Biochemist: The target is a DUF3077 domain-containing protein from Pseudomonas, possibly just one domain of it.

Its sequence is: MTDPTTKATPFARCDHVDHYLFAVQPDIPLLDALEHASVYLSCAEALAHQAPTATRPEHIVSLRWASQQMLGTARSLVQASIDGLHAAQPGDDA

The starting design, an 85-residue minibinder, is: SEIEDRLEELKKTQRLYKKVRRIIDPLDAVDEEDLSDFDRRFKKILKHYARQLARNTAIGIKSLRKLMKKNGINVSEEEIFQIIN

This is the structural model for those sequences.
Amino acid sequence: MTDPTTKATPFARCDHVDHYLFAVQPDIPLLDALEHASVYLSCAEALAHQAPTATRPEHIVSLRWASQQMLGTARSLVQASIDGLHAAQPGDDA
Amino acid sequence: SEIEDRLEELKKTQRLYKKVRRIIDPLDAVDEEDLSDFDRRFKKILKHYARQLARNTAIGIKSLRKLMKKNGINVSEEEIFQIIN
Repeated sequence: MTDPTTKATPFARCDHVDHYLFAVQPDIPLLDALEHASVYLSCAEALAHQAPTATRPEHIVSLRWASQQMLGTARSLVQASIDGLHAAQPGDDA
Repeated sequence: SEIEDRLEELKKTQRLYKKVRRIIDPLDAVDEEDLSDFDRRFKKILKHYARQLARNTAIGIKSLRKLMKKNGINVSEEEIFQIIN
């Protein structure tokens, strides 16, 4: 059995209906996708810590927004990995 | 409102945490020597994610409580957790 890989997972919905700016690509090894998701979560945490200490109001807003984007990206990577794992195990006994 | 937006983001993070736990919990029920090498590594990575998600939620709850207090809403961290859980 080959290592499972991600399913394509669109995210970052733009202002237009039914359009997404980005997608988690299919066929990424799950462990690689999850390692990247961990980095995005760490970034989201760091940005959330830094945002209230910024001296300029526009930086506070931007850092909070960036934190949310990193968290959203991590969520999509994990979802793509879960979907890929499920597809790789069609006779799931768990 | 910003409070509502932050509550929604916390709810999304908590929903993901629950999805990850749903995958981890069956793997935790199996003795380590009975898990495949892949499942052992996968469980370890997912448990790390769960801890990171919990830390992000804790930070977000503390930040939201401060914002709510500034807006005249006095709630505990536990009350916020109940709302998002």

Where does it sit?

Structural biologist: On a mostly helical site. Binder helix 1 runs along the target's Arg64, Arg75, Val78, Gln79 and Ile82, while helix 2 covers its Leu31, Leu34 and Leu41 and the polar Ser38, Ser42 and Glu45. All structures and outcomes here are computed predictions, not laboratory measurements.

Biochemist: What does Pro26 to Lys do in binder helix 1?

Structural biologist: It is predicted to be beneficial, and this variant becomes the running best. Proline has no steady target contact, while lysine just grazes the target's Asp92 and Asp93. A positive charge near that acidic tail may help, although such faint contacts are a thin explanation. Elsewhere, binder Leu46 and Asn56 lose their packing against target Leu34 and Glu45, respectively.

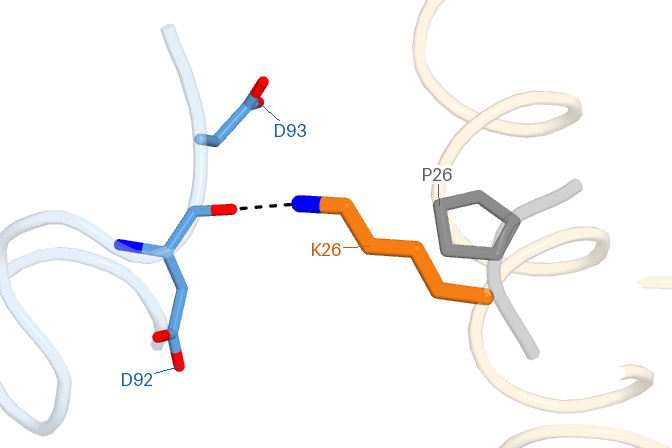
Binder Pro26 (gray) to Lys (orange), with target Asp92 and Asp93 (blue). Each close-up shows one of several predicted models, with close polar atoms joined by dashes; only those that persist from model to model count as bonds in the text.

Biochemist: And Arg6 to Gln, in the same helix?

Structural biologist: The prediction is neutral, so Arg6 stays. Arginine lies against the target's Arg64 despite their like charges, and glutamine makes no lasting contact. Lost packing and relieved repulsion may cancel.

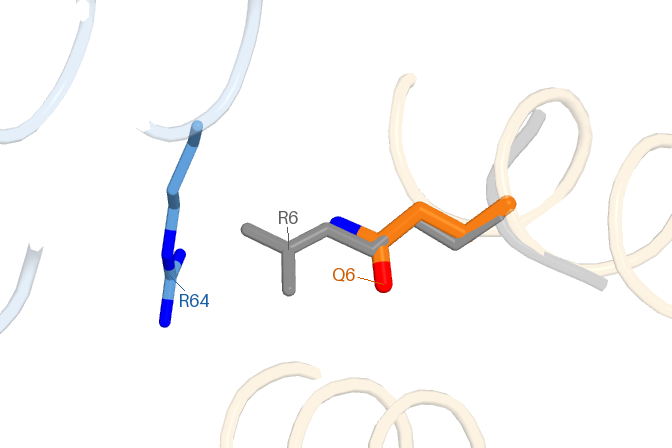
Arg6 to Gln, with target Arg64.

Biochemist: What about Glu2 to Leu, near the binder's N-terminus?

Structural biologist: That is also predicted to be neutral and is not kept. In the running best, glutamate only brushes the target's Arg64, and leucine finds no steady partner, so little seems to be at stake.

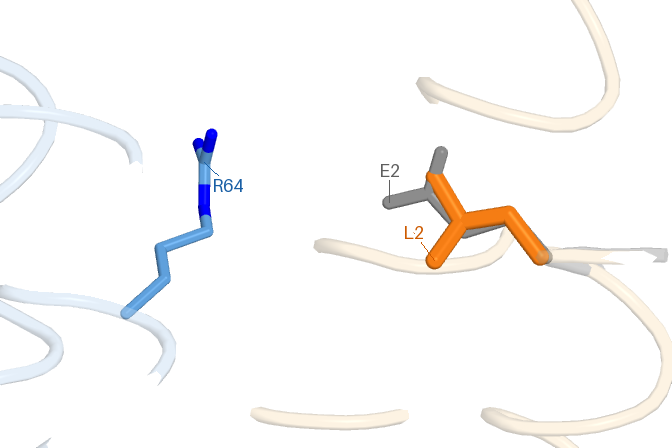
Glu2 to Leu, with target Arg64.

Biochemist: How does Gln52 to Thr fare in helix 2?

Structural biologist: It comes out neutral in the prediction, and Gln52 remains. Glutamine hydrogen-bonds to the target's Ser42 and the backbone of its Ser38, and rests against its Leu41. Threonine keeps only the packing, while binder Arg55 and Asn56 stop packing against target Glu45 and Leu71. Those hydrogen bonds therefore look dispensable.

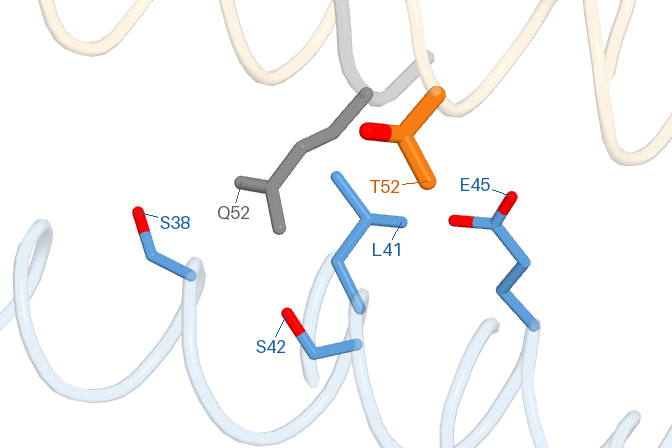
Gln52 to Thr, with target Ser38, Leu41, Ser42 and Glu45.

Biochemist: And Gln52 to His?

Structural biologist: This mutation is predicted to be deleterious. Like threonine, histidine keeps the contact with target Leu41 and drops the hydrogen bonds, so their loss alone is an unlikely cause. A rigid ring may fit poorly against the target helix. Binder Lys12 also ceases to sit close to the like charge of target Arg75.

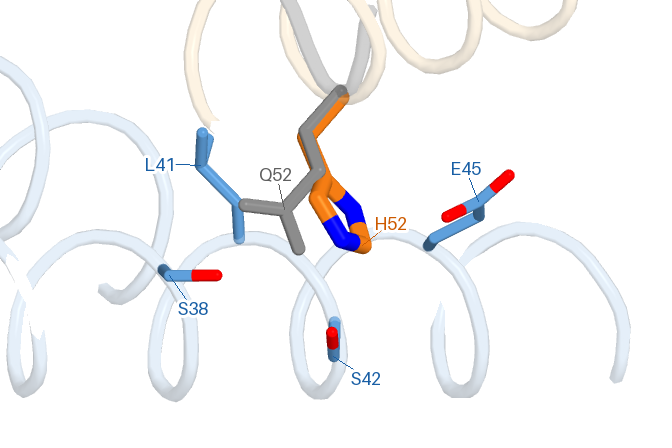
Gln52 to His, with target Ser38, Leu41, Ser42 and Glu45.

Biochemist: Back in helix 1, what happens with Leu16 to Asp?

Structural biologist: The predicted effect is neutral, leaving the running best unchanged. Leucine packs against the target's Arg75 and Val78, whereas aspartate forms a salt bridge with that arginine, and the binder shifts. Among other changes, binder Glu9 loses its bridge to target Arg75, while binder Arg41 gains one to target Glu35. The gains and losses plausibly balance.

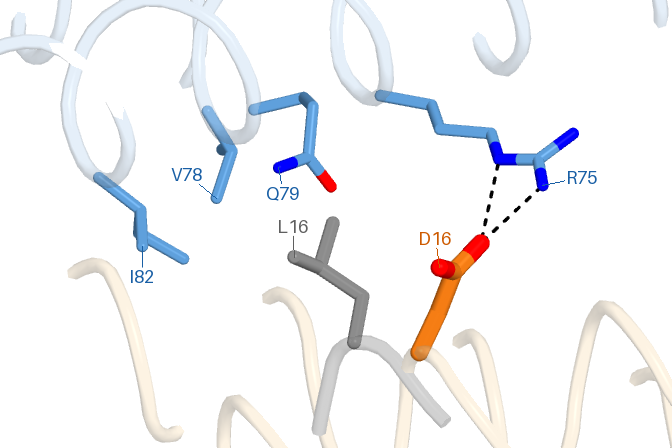
Leu16 to Asp, with target Arg75, Val78, Gln79 and Ile82.

Biochemist: Further along that helix, Ile23 to Thr?

Structural biologist: It is predicted to be deleterious. Isoleucine sits against the target's Ile82, but threonine only skims its Ile82, Leu85 and His86. A polar hydroxyl probably suits this greasy patch poorly. Binder Lys19 gains packing on target Ile82 and a salt bridge to target Asp83, apparently without making up the loss.

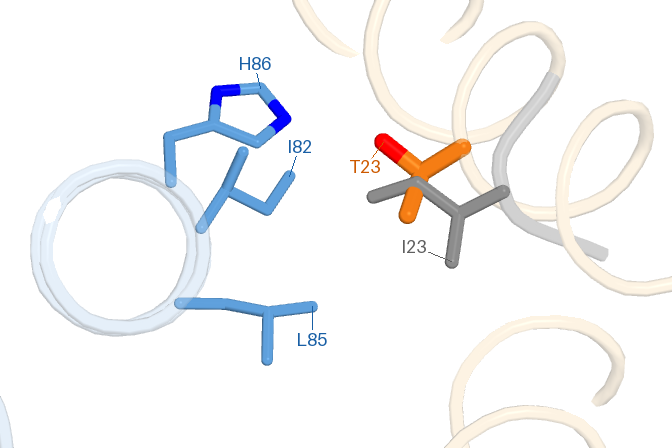
Ile23 to Thr, with target Ile82, Leu85 and His86.

Biochemist: What of Arg41 to Gly in helix 2?

Structural biologist: The prediction is deleterious. Arginine leans on the target's Leu31, and with glycine the binder cannot be placed reliably. Glycine removes that packing surface and tends to destabilize helices, so either effect could contribute.

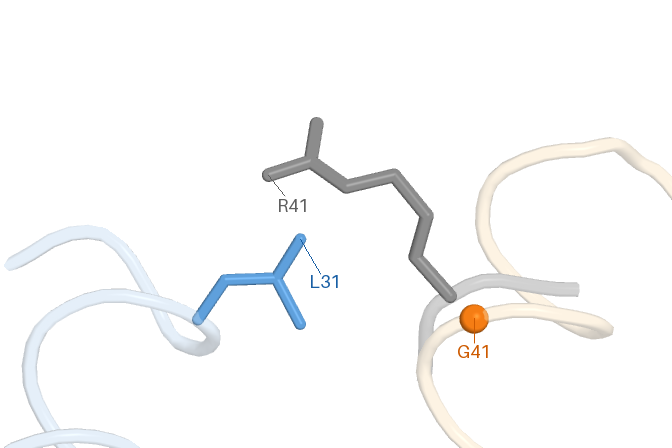
Arg41 to Gly, with target Leu31.

Biochemist: How about Gln52 to Tyr?

Structural biologist: Tyrosine is predicted to be deleterious. Where glutamine engages the target's Ser38, Leu41 and Ser42, this variant gives no trustworthy arrangement from which to read contacts. Together with histidine and threonine, it suggests that the position tolerates a smaller side chain better than a ring.

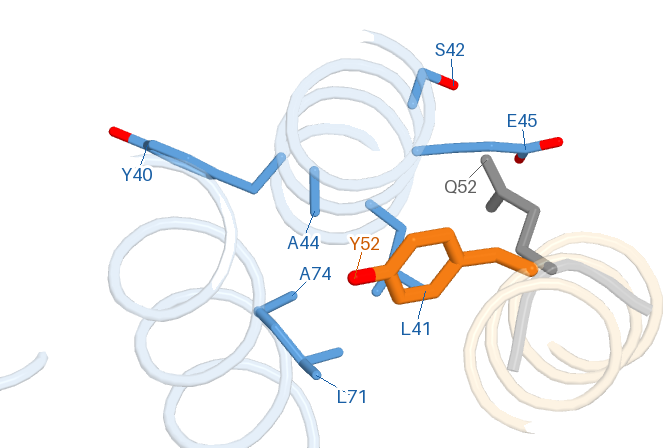
Gln52 to Tyr, laid onto the earlier design's pose, with target residues including Tyr40, Leu41, Ser42 and Glu45.

Biochemist: And Lys26 to Ala?

Structural biologist: That is predicted to be strongly deleterious. Lysine's light touch on the target's Asp92 and Asp93 gives way to an uncertain binder position. Alanine favors helices, so the earlier gain probably reflects more than removing proline. Charge may matter, but the contacts don't explain so large a drop.

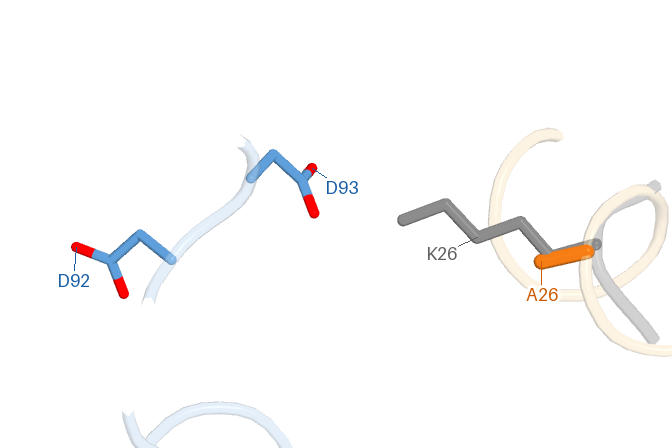
Lys26 to Ala, with target Asp92 and Asp93.

Biochemist: What does Leu16 to Ile do?

Structural biologist: It is predicted to be strongly beneficial, and joins Lys26 in the running best. Isoleucine retains leucine's packing against the target's Arg75 and Val78 and also reaches its Gln79. The two side chains are the same size, so branching nearer the backbone presumably matches this surface better.

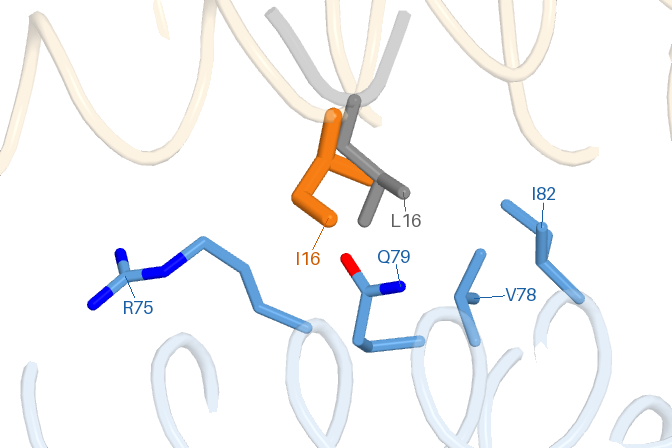
Leu16 to Ile, with target Arg75, Val78, Gln79 and Ile82.

Biochemist: And Phe38 to Ile, early in helix 2?

Structural biologist: A strongly deleterious effect is predicted. Phenylalanine spans the target's loop residue Pro4 and its helical Leu30 and Leu31, while the isoleucine variant has no dependable placement. A broad, flat ring may be needed to cover this patch.

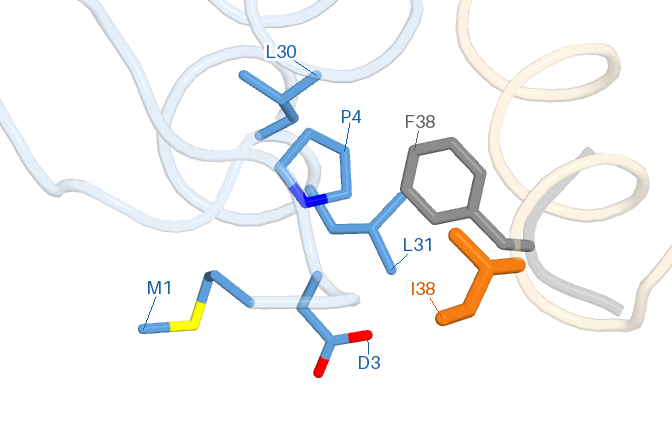
Phe38 to Ile, with target residues including Pro4, Leu30 and Leu31.

Biochemist: How does Ile16 to Val compare?

Structural biologist: It is predicted to be strongly deleterious. Valine still meets the target's Arg75 and Val78 but no longer its Gln79. It shares isoleucine's branching and is a carbon shorter, which suggests that reach matters along with shape.

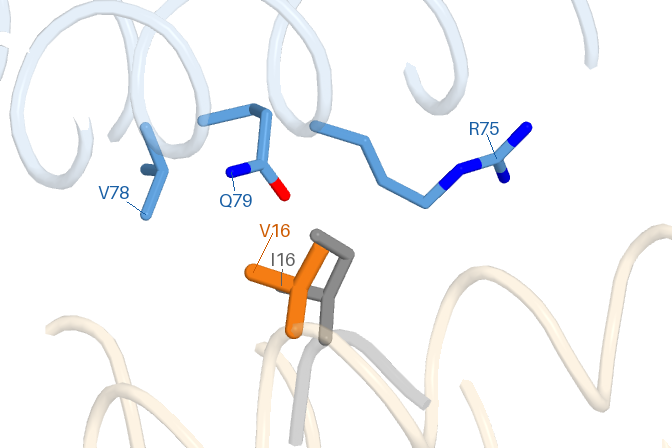
Ile16 to Val, with target Arg75, Val78 and Gln79.

Biochemist: One helical turn along, Lys19 to Asn?

Structural biologist: Here too the prediction is strongly deleterious. Lysine hydrogen-bonds to the target's Gln79 and lies against its Ile82, while asparagine scarcely reaches either. Lysine probably suits this spot by combining a long hydrocarbon stem with a polar tip.

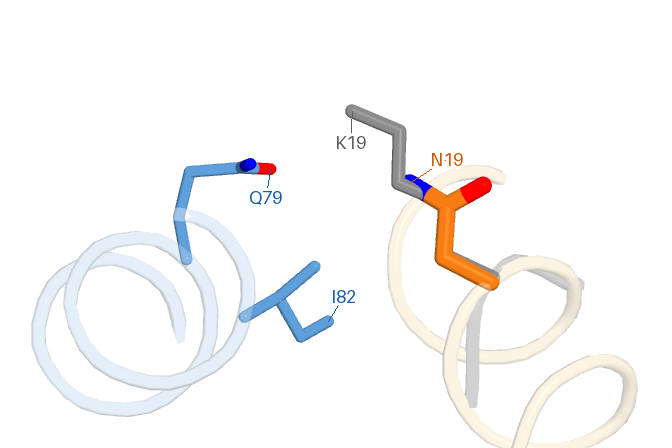
Lys19 to Asn, with target Gln79 and Ile82.

Biochemist: What about Ile16 to Ala?

Structural biologist: Alanine is predicted to be deleterious. It keeps contact with the target's Arg75 but loses its Val78 and Gln79, while binder Glu9 picks up packing against target Gln68. Reduced coverage is the likely cost, though the contacts don't clearly explain why alanine suffers less than valine.

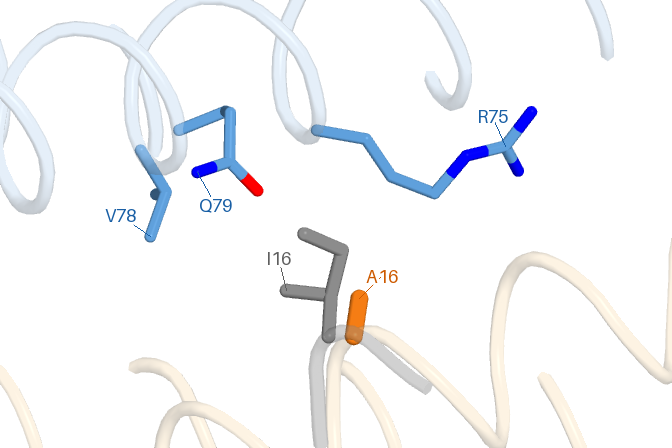
Ile16 to Ala, with target Arg75, Val78 and Gln79.

Biochemist: And Phe38 to Met?

Structural biologist: This variant is predicted to be strongly deleterious. Methionine holds on to the target's Leu31 but not its Pro4 or Leu30, and binder Phe42 also loses target Leu30. As with isoleucine here, hydrophobicity alone seems a poor substitute for the ring.

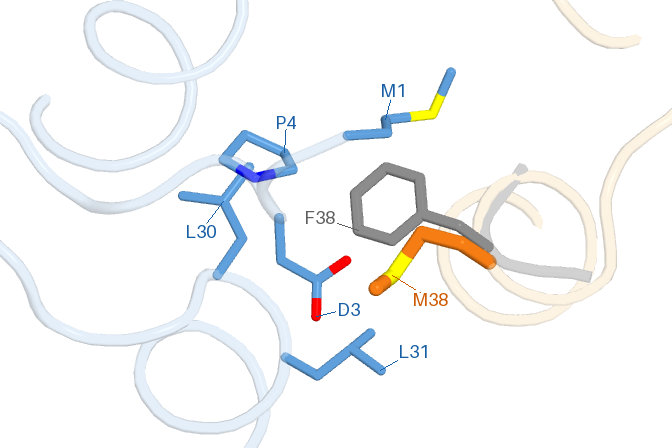
Phe38 to Met, with target residues including Pro4, Leu30 and Leu31.

Biochemist: What happens with Tyr49 to Ile, in helix 2?

Structural biologist: The mutation is predicted to be strongly beneficial and is carried into the running best. Both residues contact the target's Leu41 and Val78, but isoleucine trades its Ala37 for Leu34. Binder Asn56 also gains a hydrogen bond to the backbone of target Leu41 and packing against target Glu45. A compact aliphatic side chain may nest better among these leucines, letting the helix settle.

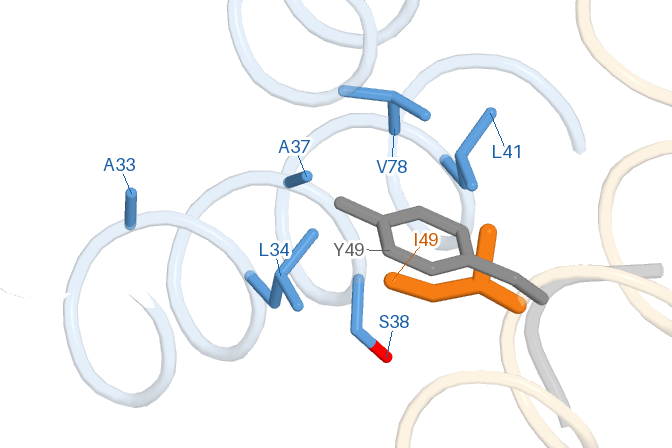
Tyr49 to Ile, with target residues including Leu34, Ala37, Leu41 and Val78.

Biochemist: And Ile23 to Val?

Structural biologist: It is predicted to be neutral, so Ile23 stays. Isoleucine now touches the target's Ile82 and Leu85. Valine keeps only the latter, and binder Lys19 also loses target Ile82. Since the similarly sized threonine is unfavorable in an earlier background, nonpolar character may matter more here than length.

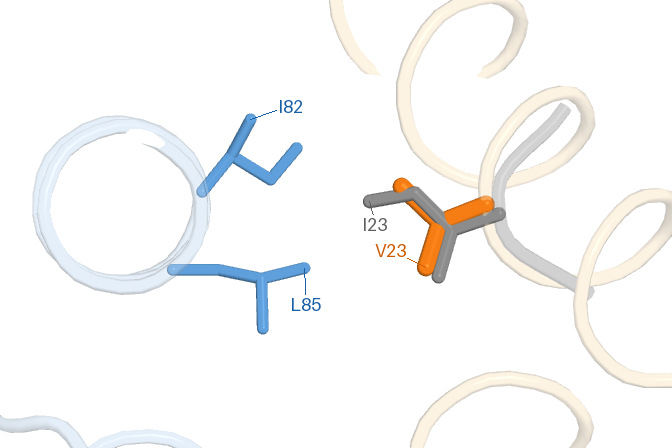
Ile23 to Val, with target Ile82 and Leu85.

Biochemist: Which variant ranks best overall?

Structural biologist: The one combining Pro26 to Lys, Leu16 to Ile and Tyr49 to Ile. It ranks far above the start, and its interface is predicted with confidence.

Its sequence is: SEIEDRLEELKKTQRIYKKVRRIIDKLDAVDEEDLSDFDRRFKKILKHIARQLARNTAIGIKSLRKLMKKNGINVSEEEIFQIIN

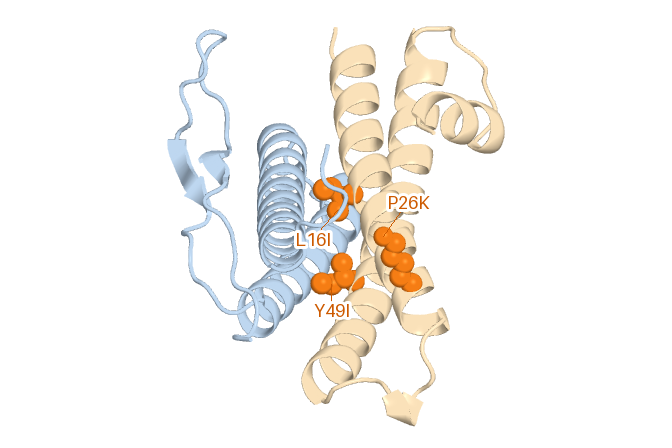
The final complex, with the target pale blue, the binder pale orange and the side chains that differ from the start as orange spheres.

Biochemist: So what does this target want from a binder?

Structural biologist: The predictions favor closely fitted hydrophobic side chains on two helices. Binder Ile16 meets the target's Arg75, Val78 and Gln79, binder Ile49 its Leu34, Leu41 and Val78, and binder Phe38 its Pro4, Leu30 and Leu31. Around these, they favor isoleucine or valine at binder position 23, Lys19 reaching target Gln79 and Ile82, and Lys26 near the target's acidic tail. Binder position 52 accepts glutamine or threonine, and positions 2 and 6 tolerate the mutations tried.

On the binder, they argue against trimming Ile16 to valine or alanine, shortening Lys19 to asparagine, and replacing Phe38 with isoleucine or methionine. They also disfavor threonine at 23, alanine at 26, glycine at 41, and histidine or tyrosine at 52.